Sequence changes in a nanobody against a RelE family toxin

The target is a type II toxin-antitoxin system RelE family toxin from Hyphomicrobiales: MKVRITVEATYGDGLKALPPDRKKAANRAILKFAEEPGLPSLRFRPLRGQPNFYIINPTKGDRIILRMDGPDLYAVVDVGPHDNVYRRWDR

The starting binder is a 123-residue nanobody: AVQLQASGGGFVQPGGSLRLSCAASGFDINYYGIGWFRQAPGKEREFVSAIFPLLGVTYYADSVKGRFTISRDNSKNTVYLQMNSLRAEDTATYYCAASRYVIMTSVSDVLYWGQGTQVTVSS

In silico complex, binder last:
């Protein structure tokens, strides 16, 4: 089953704050998610307190926020260090 | 308005080369799957090649692997298809296409179609 991915400009905004190696890791995590969303290293899970939002871990310290827009359809809306991301999303 | 302007088609002998260009306007190709499909007379439109914008990973139909190379110039919001070692069976109308999804591999993924550019490979 193919997972379809859209990307919003807010993801690009988050990437600007990351060094090149972490940008690459974030973008690779999106590709891995599209291919195998259940991959354990991604830790795909709901964002607490935010209906239809989900998290994956491109690295130990970074988080990507996904919005579910339909069955097997996700928008990538944010990325950054976990403290910054959690602050932005007000758990 | 969204537009995909394809150019570079023409008439070429077998073994020859052509380079197609697709200038996009009205959207940023960094956030969309973008690439090429083709349609020969009497046949269905088929996938040729596309780019995953986030890493620049390229995908090709088996029939063109090793002969065609897709590339992009983000500063010009433009995608290219370098077609080498052309064969008669490559004769088709080539369509630039964009998908709202970052991975585009089928006609059903396409959101925006450009007008076609004709490629004719014949002796």
């Amino acid at each position: 089953m193919k997972v379809r991915i859209t990307v919003e400009a807010t993801y690009g905004d988050g990437l600007k704050a990351l060094p090149p190696d972490r940008k690459k890791a974030a973008n690779r995590a999106i590709l891995k998610f599209a291919e195998e969303p259940g991959l354990p290293s991604l830790r795909f899970r709901p964002l607490r307190g935010q209906p239809n939002f989900y998290i994956i871990n491109p690295t130990k310290g970074d988080r990507i926020i996904l919005r579910m827009d339909g069955p097997d359809l996700y928008a990538v809306v944010d990325v950054g260090p976990h403290d910054n991301v959690y602050r932005r999303w007000d758990r | 308005a969204v537009q995909l302007q394809a150019s570079g088609g023409g008439f070429v002998q077998p073994g020859g080369s052509l380079r197609l260009s697709c200038a996009a306007s009205g959207f940023d190709i960094n956030y969309y799957g973008i690439g090429w499909f083709r349609q020969a007379p009497g046949k269905e439109r088929e996938f040729v090649s596309a780019i995953f914008p986030l890493l620049g990973v390229t995908y090709y139909a088996d029939s063109v692997k090793g002969r065609f190379t897709i590339s992009r110039d983000n500063s010009k919001n433009t995608v290219y298809l370098q077609m080498n070692s052309l064969r008669a069976e490559d004769t088709a109308t080539y369509y630039c296409a964009a998908s709202r999804y970052v991975i585009m591999t089928s006609v059903s993924d396409v959101l925006y179609w450009g007008q076609g550019t004709q490629v004719t490979v014949s002796s």

Numbering runs sequentially along each chain and follows no antibody scheme. The site combines a target strand, Arg4 to Glu8, with neighboring helical surface. At the start, the binder's CDR3 lies along that strand through Arg100, Tyr101 and Val102, while Tyr31 of CDR1 rests on target Val7. In CDR2, Phe52, Leu54 and Leu55 cover a helix bearing target Asn27, Ile30 and Leu31.

All structures and outcomes here are computed predictions, not measurements. Each variant is compared with its parent, the best design up to that point.

1. The model suggests that swapping valine 107 to leucine loosens binding. This CDR3 position has no lasting contact with the target in either form, so the contacts do not explain the loss. The swap is dropped.

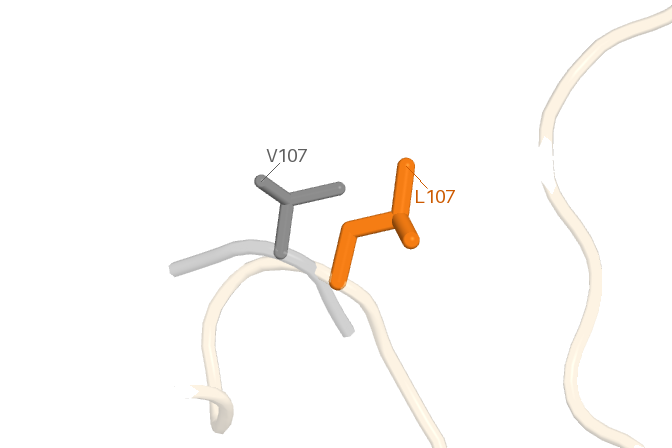
Valine 107 to leucine, with the old side chain gray and the new one orange; target residues, blue in other close-ups, are too distant to appear. These views use one predicted model apiece and draw its polar contacts as dashes; the text counts only contacts that most of the models share.

2. With leucine 54 to tyrosine, predicted binding goes down sharply. Leucine sits against target Val7, Asn27 and Ile30, with a backbone hydrogen bond to Asn27. Tyrosine instead lies over Val7, Glu8, Ala9 and Gly12 and bonds to the Ala9 backbone, while binder Val57 picks up Asn27. The new contacts apparently do not repay the lost hold on the helix, and leucine stays.

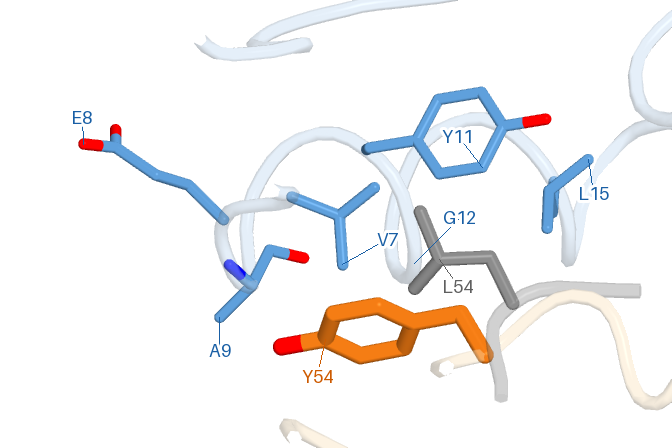
Leucine 54 to tyrosine near target Val7, Glu8, Ala9 and Gly12, with the old binder overlaid on the new pose.

3. The variant containing proline 53 to isoleucine is predicted to bind much more tightly. Neither residue keeps contact with the target, but binder Tyr31 gains target Glu8 and Gly12, and binder Phe52 moves from Leu31 to Val7. Proline restricts the backbone, so replacing it may let CDR2 and its neighbors settle better. This becomes the parent.

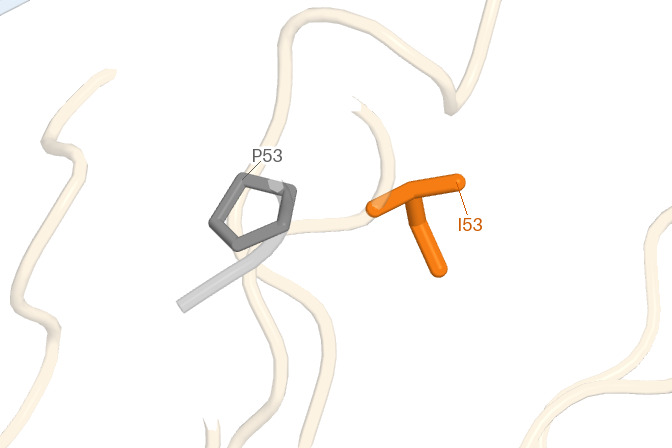
Proline 53 to isoleucine, with no target residue near enough to draw.

4. In the modeled complex, phenylalanine 52 to isoleucine greatly weakens binding. The ring rests on target Val7, whereas isoleucine only grazes Leu31. Binder Arg100 and Val102 gain contacts with target Thr6 and Val7, but the shorter, branched side chain probably cannot fill the ring's space. Phenylalanine is kept.

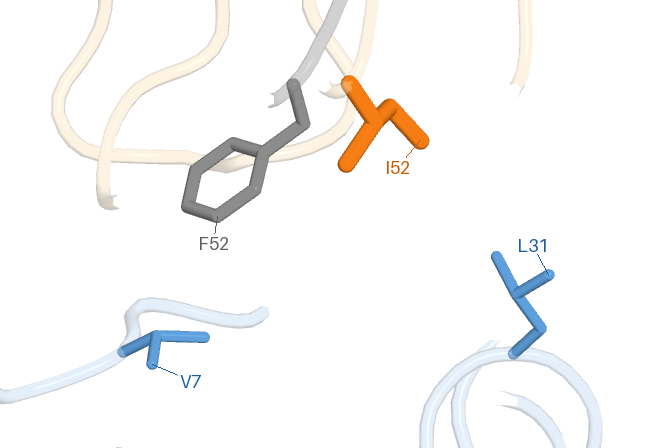
Phenylalanine 52 to isoleucine beside target Val7 and Leu31.

5. For leucine 54 to aspartate, expected binding falls steeply. In this parent, leucine nestles against target Tyr11 and Leu15. Aspartate only skims that area, and binder Tyr31 loses target Gly12. A short, charged side chain is costly to strip of water and likely suits this greasy patch poorly. The parent stands.

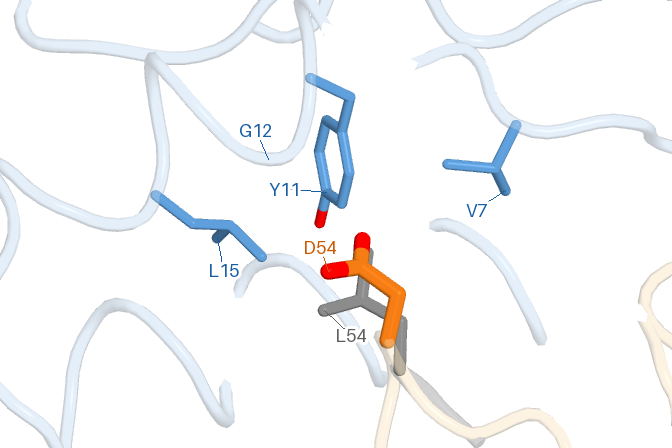
Leucine 54 to aspartate among target Val7, Tyr11, Gly12 and Leu15.

6. The sequence carrying valine 102 to tyrosine and isoleucine 103 to phenylalanine is predicted to bind more loosely. Tyr102 retains the backbone-to-backbone hydrogen bond with target Ile5 and reaches on to Leu31 and Ala34. Phe103 loses isoleucine's faint touch on target Lys2. The added contact brings no net benefit, and neither swap can be blamed alone. Both are dropped.

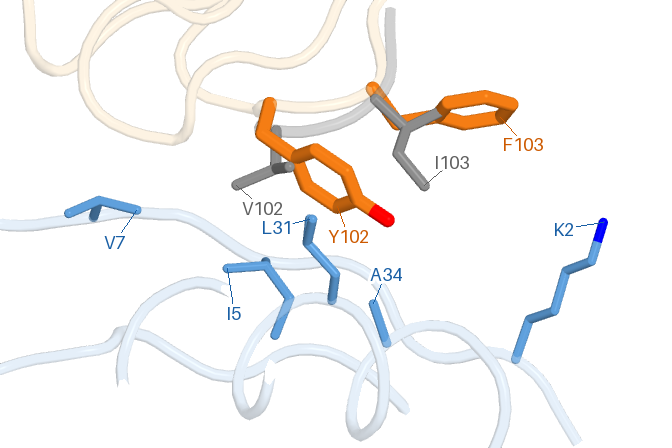
Valine 102 to tyrosine and isoleucine 103 to phenylalanine, with target Lys2, Ile5, Leu31 and Ala34.

7. Modeling leucine 54 to tyrosine again, now alongside Ile53, suggests much looser binding. Tyrosine trades target Tyr11 and Leu15 for Gly12, which binder Tyr31 loses. The larger ring may fit leucine's spot badly and disturb Tyr31 as well. Leucine remains.

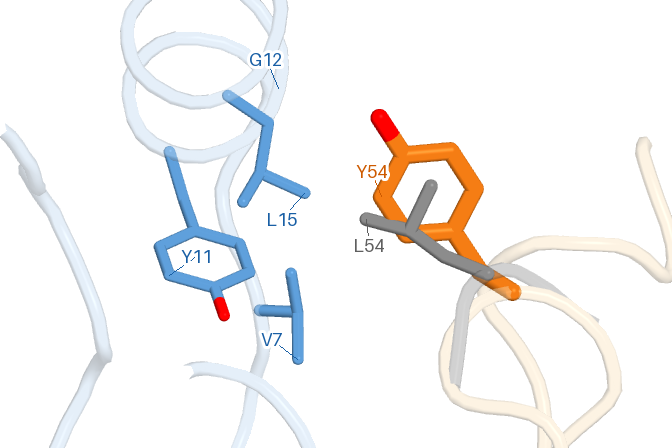
Leucine 54 to tyrosine with target Val7, Tyr11, Gly12 and Leu15.

8. With leucine 55 to tyrosine plus arginine 100 to valine, computed binding drops a long way. Position 55 keeps target Asn27 but exchanges Ile30 for Leu15. Val100 settles on Thr6, where arginine only brushes the strand, and binder Tyr31 again loses Gly12. Disturbed helix packing is a plausible cause, though the two swaps are not separated. Neither is kept.

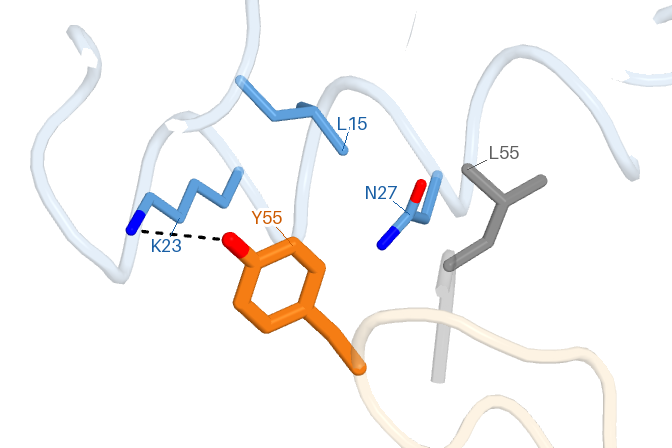
Leucine 55 to tyrosine near target Leu15, Lys23 and Asn27, with the old binder overlaid on the new pose.

9. The variant with tyrosine 31 to glycine and leucine 55 to glutamate is expected to bind far more loosely. Glycine gives up the ring's spread over target Val7, Glu8, Ala9 and Gly12, while glutamate loses Ile30 and hardly reaches Asn27. The binder shifts, its Phe52 moving from Val7 to Leu31 and its Leu54 leaving Leu15. Both swaps remove nonpolar surface, so either could be responsible. The parent is retained.

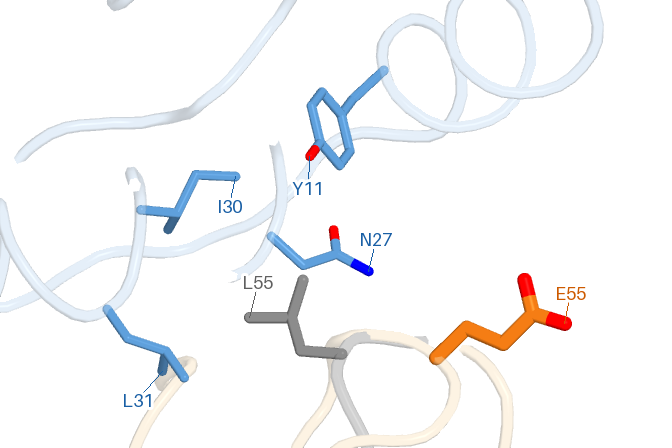
Leucine 55 to glutamate with target Tyr11, Asn27, Ile30 and Leu31.

10. The modeled complex suggests that valine 102 to leucine together with isoleucine 103 to lysine tightens binding. Leu102 preserves the backbone bond and packing with target Ile5 and adds Leu31. Lys103 sits near target Lys2, a like-charge pairing that would ordinarily be unfavorable. Leucine may bridge strand and helix more comfortably than the tyrosine of variant 6, which also reaches Leu31, but neither swap is tested alone. Both enter the new parent.

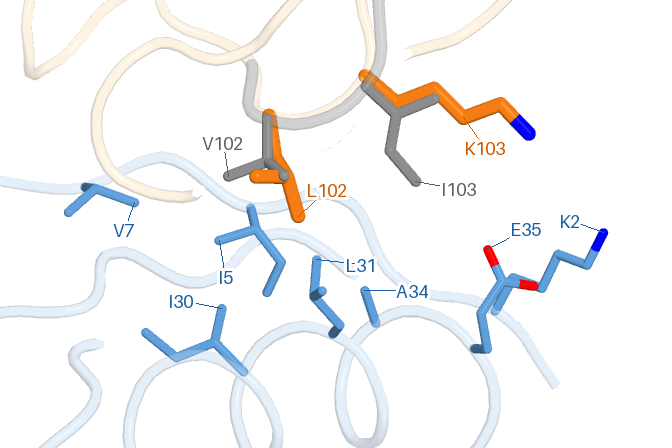
Valine 102 to leucine and isoleucine 103 to lysine, with target residues including Lys2, Ile5 and Leu31.

11. For arginine 100 to tryptophan with aspartate 109 to isoleucine, predicted binding goes down heavily. In this parent, Arg100 hydrogen-bonds to the backbone of target Val7, and Asp109 forms a salt bridge with target Arg4. Tryptophan merely brushes Ile5 and Thr6, and isoleucine makes no stable contact. Losing polar links to the strand probably explains the result, and the pair is discarded.

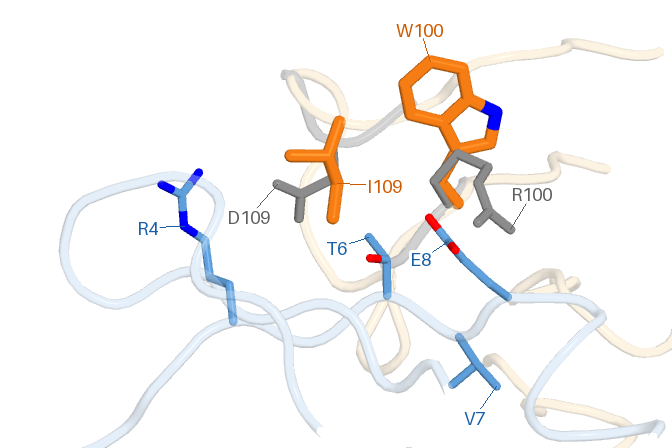
Arginine 100 to tryptophan and aspartate 109 to isoleucine along target Arg4, Thr6, Val7 and Glu8.

12. The sequence containing aspartate 28 to threonine and valine 57 to serine is predicted to bind about as tightly as the parent. Position 28, in CDR1, has no persistent target contact either way. At 57, in CDR2, serine touches target Leu31 as valine does. The parent stays.

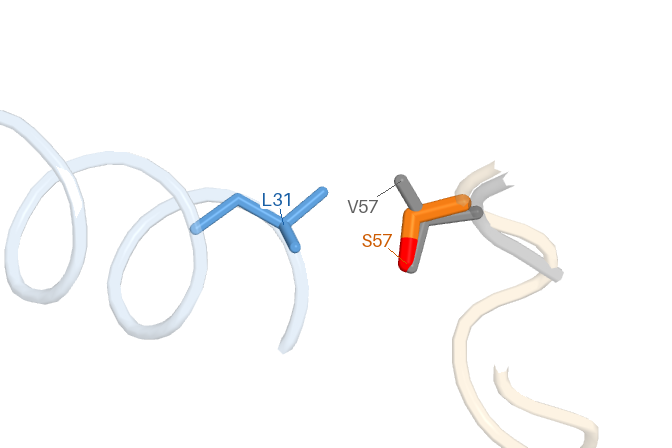
Valine 57 to serine, from the double swap, beside target Leu31.

13. Modeling valine 57 to serine alone suggests essentially no change in binding. The contact with target Leu31 survives, so it seems not to depend on valine's extra nonpolar bulk. The swap is not carried forward.

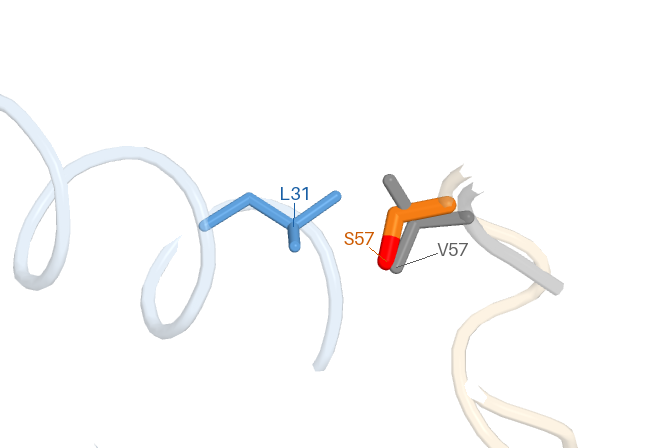
Valine 57 to serine as a single swap, beside target Leu31.

14. With leucine 54 to tyrosine on the current parent, computed binding goes down. Tyrosine holds target Leu15 and gains Gly12 but loses Tyr11, while binder Tyr101 gains a hydrogen bond to target Arg4. In none of the three backgrounds does Tyr54 pack against Tyr11, which suggests a poor shape match. Leucine is kept.

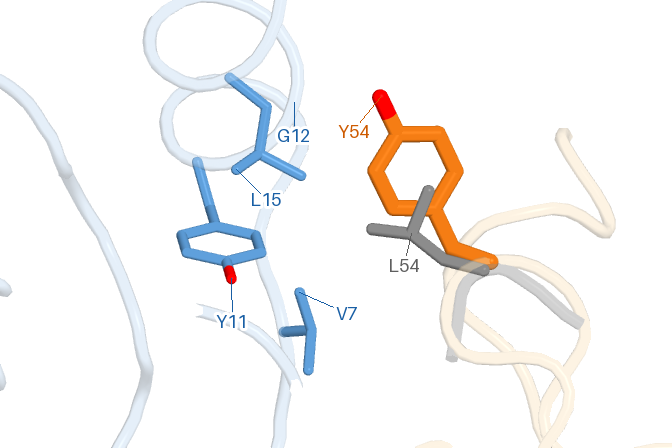
Leucine 54 to tyrosine facing target Val7, Tyr11, Gly12 and Leu15.

15. The variant with only arginine 100 to tryptophan is predicted to bind much more weakly. The hydrogen bond to the target's Val7 backbone disappears, leaving glancing contact with Ile5, Thr6 and Val7. This swap is enough for a large loss, so variant 11 says little about the salt bridge's own worth. Arginine stays.

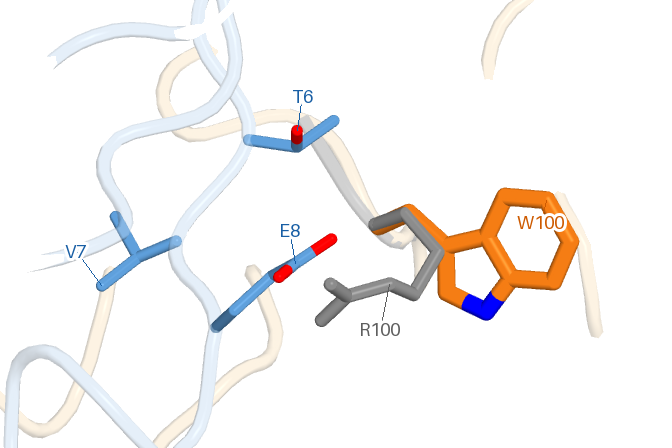
Arginine 100 to tryptophan next to target Thr6, Val7 and Glu8.

16. The model suggests that aspartate 109 to glutamate leaves binding about the same. Both acids pair with target Arg4, whose flexible side chain presumably accommodates the extra length. The parent is unchanged.

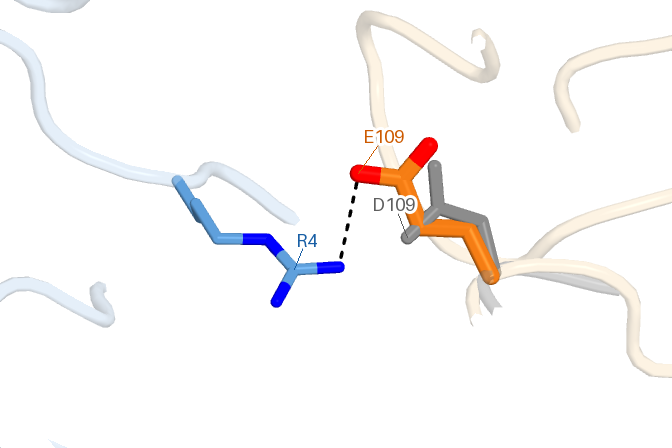
Aspartate 109 to glutamate with target Arg4.

The best design overall is variant 10, which is predicted to bind far more tightly than the start and has a confidently modeled interface. It carries proline 53 to isoleucine, valine 102 to leucine and isoleucine 103 to lysine.

Its sequence is: AVQLQASGGGFVQPGGSLRLSCAASGFDINYYGIGWFRQAPGKEREFVSAIFILLGVTYYADSVKGRFTISRDNSKNTVYLQMNSLRAEDTATYYCAASRYLKMTSVSDVLYWGQGTQVTVSS

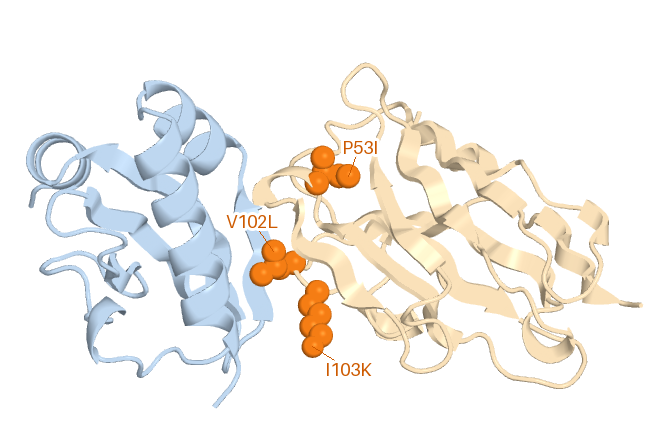
The whole final complex, with the target pale blue, the binder pale orange and the side chains that differ from the start as orange spheres.

The predictions favor a binder that combines nonpolar packing with polar links to the target strand. For packing, that means aromatic rings at binder positions 31 and 52 around target Val7, leucine at 54 against Tyr11 and Leu15, and leucine at 55 against Asn27, Ile30 and Leu31. The evidence for 31 and 55 comes from paired swaps. Isoleucine is strongly preferred to proline at 53, apparently through its effect on neighbors.

Along the strand, the favored binder has Arg100 bonding to the target's Val7 backbone and Tyr101, never varied, lying on Arg4, Thr6 and Leu73. Its Leu102, introduced together with Lys103, pairs backbones with target Ile5 and reaches Leu31. Either acid serves at 109 opposite target Arg4, and positions 28 and 57 tolerate the small polar residues tried. The predictions argue against tyrosine or aspartate at 54, isoleucine at 52, tryptophan at 100, and the aromatic pair at 102 and 103.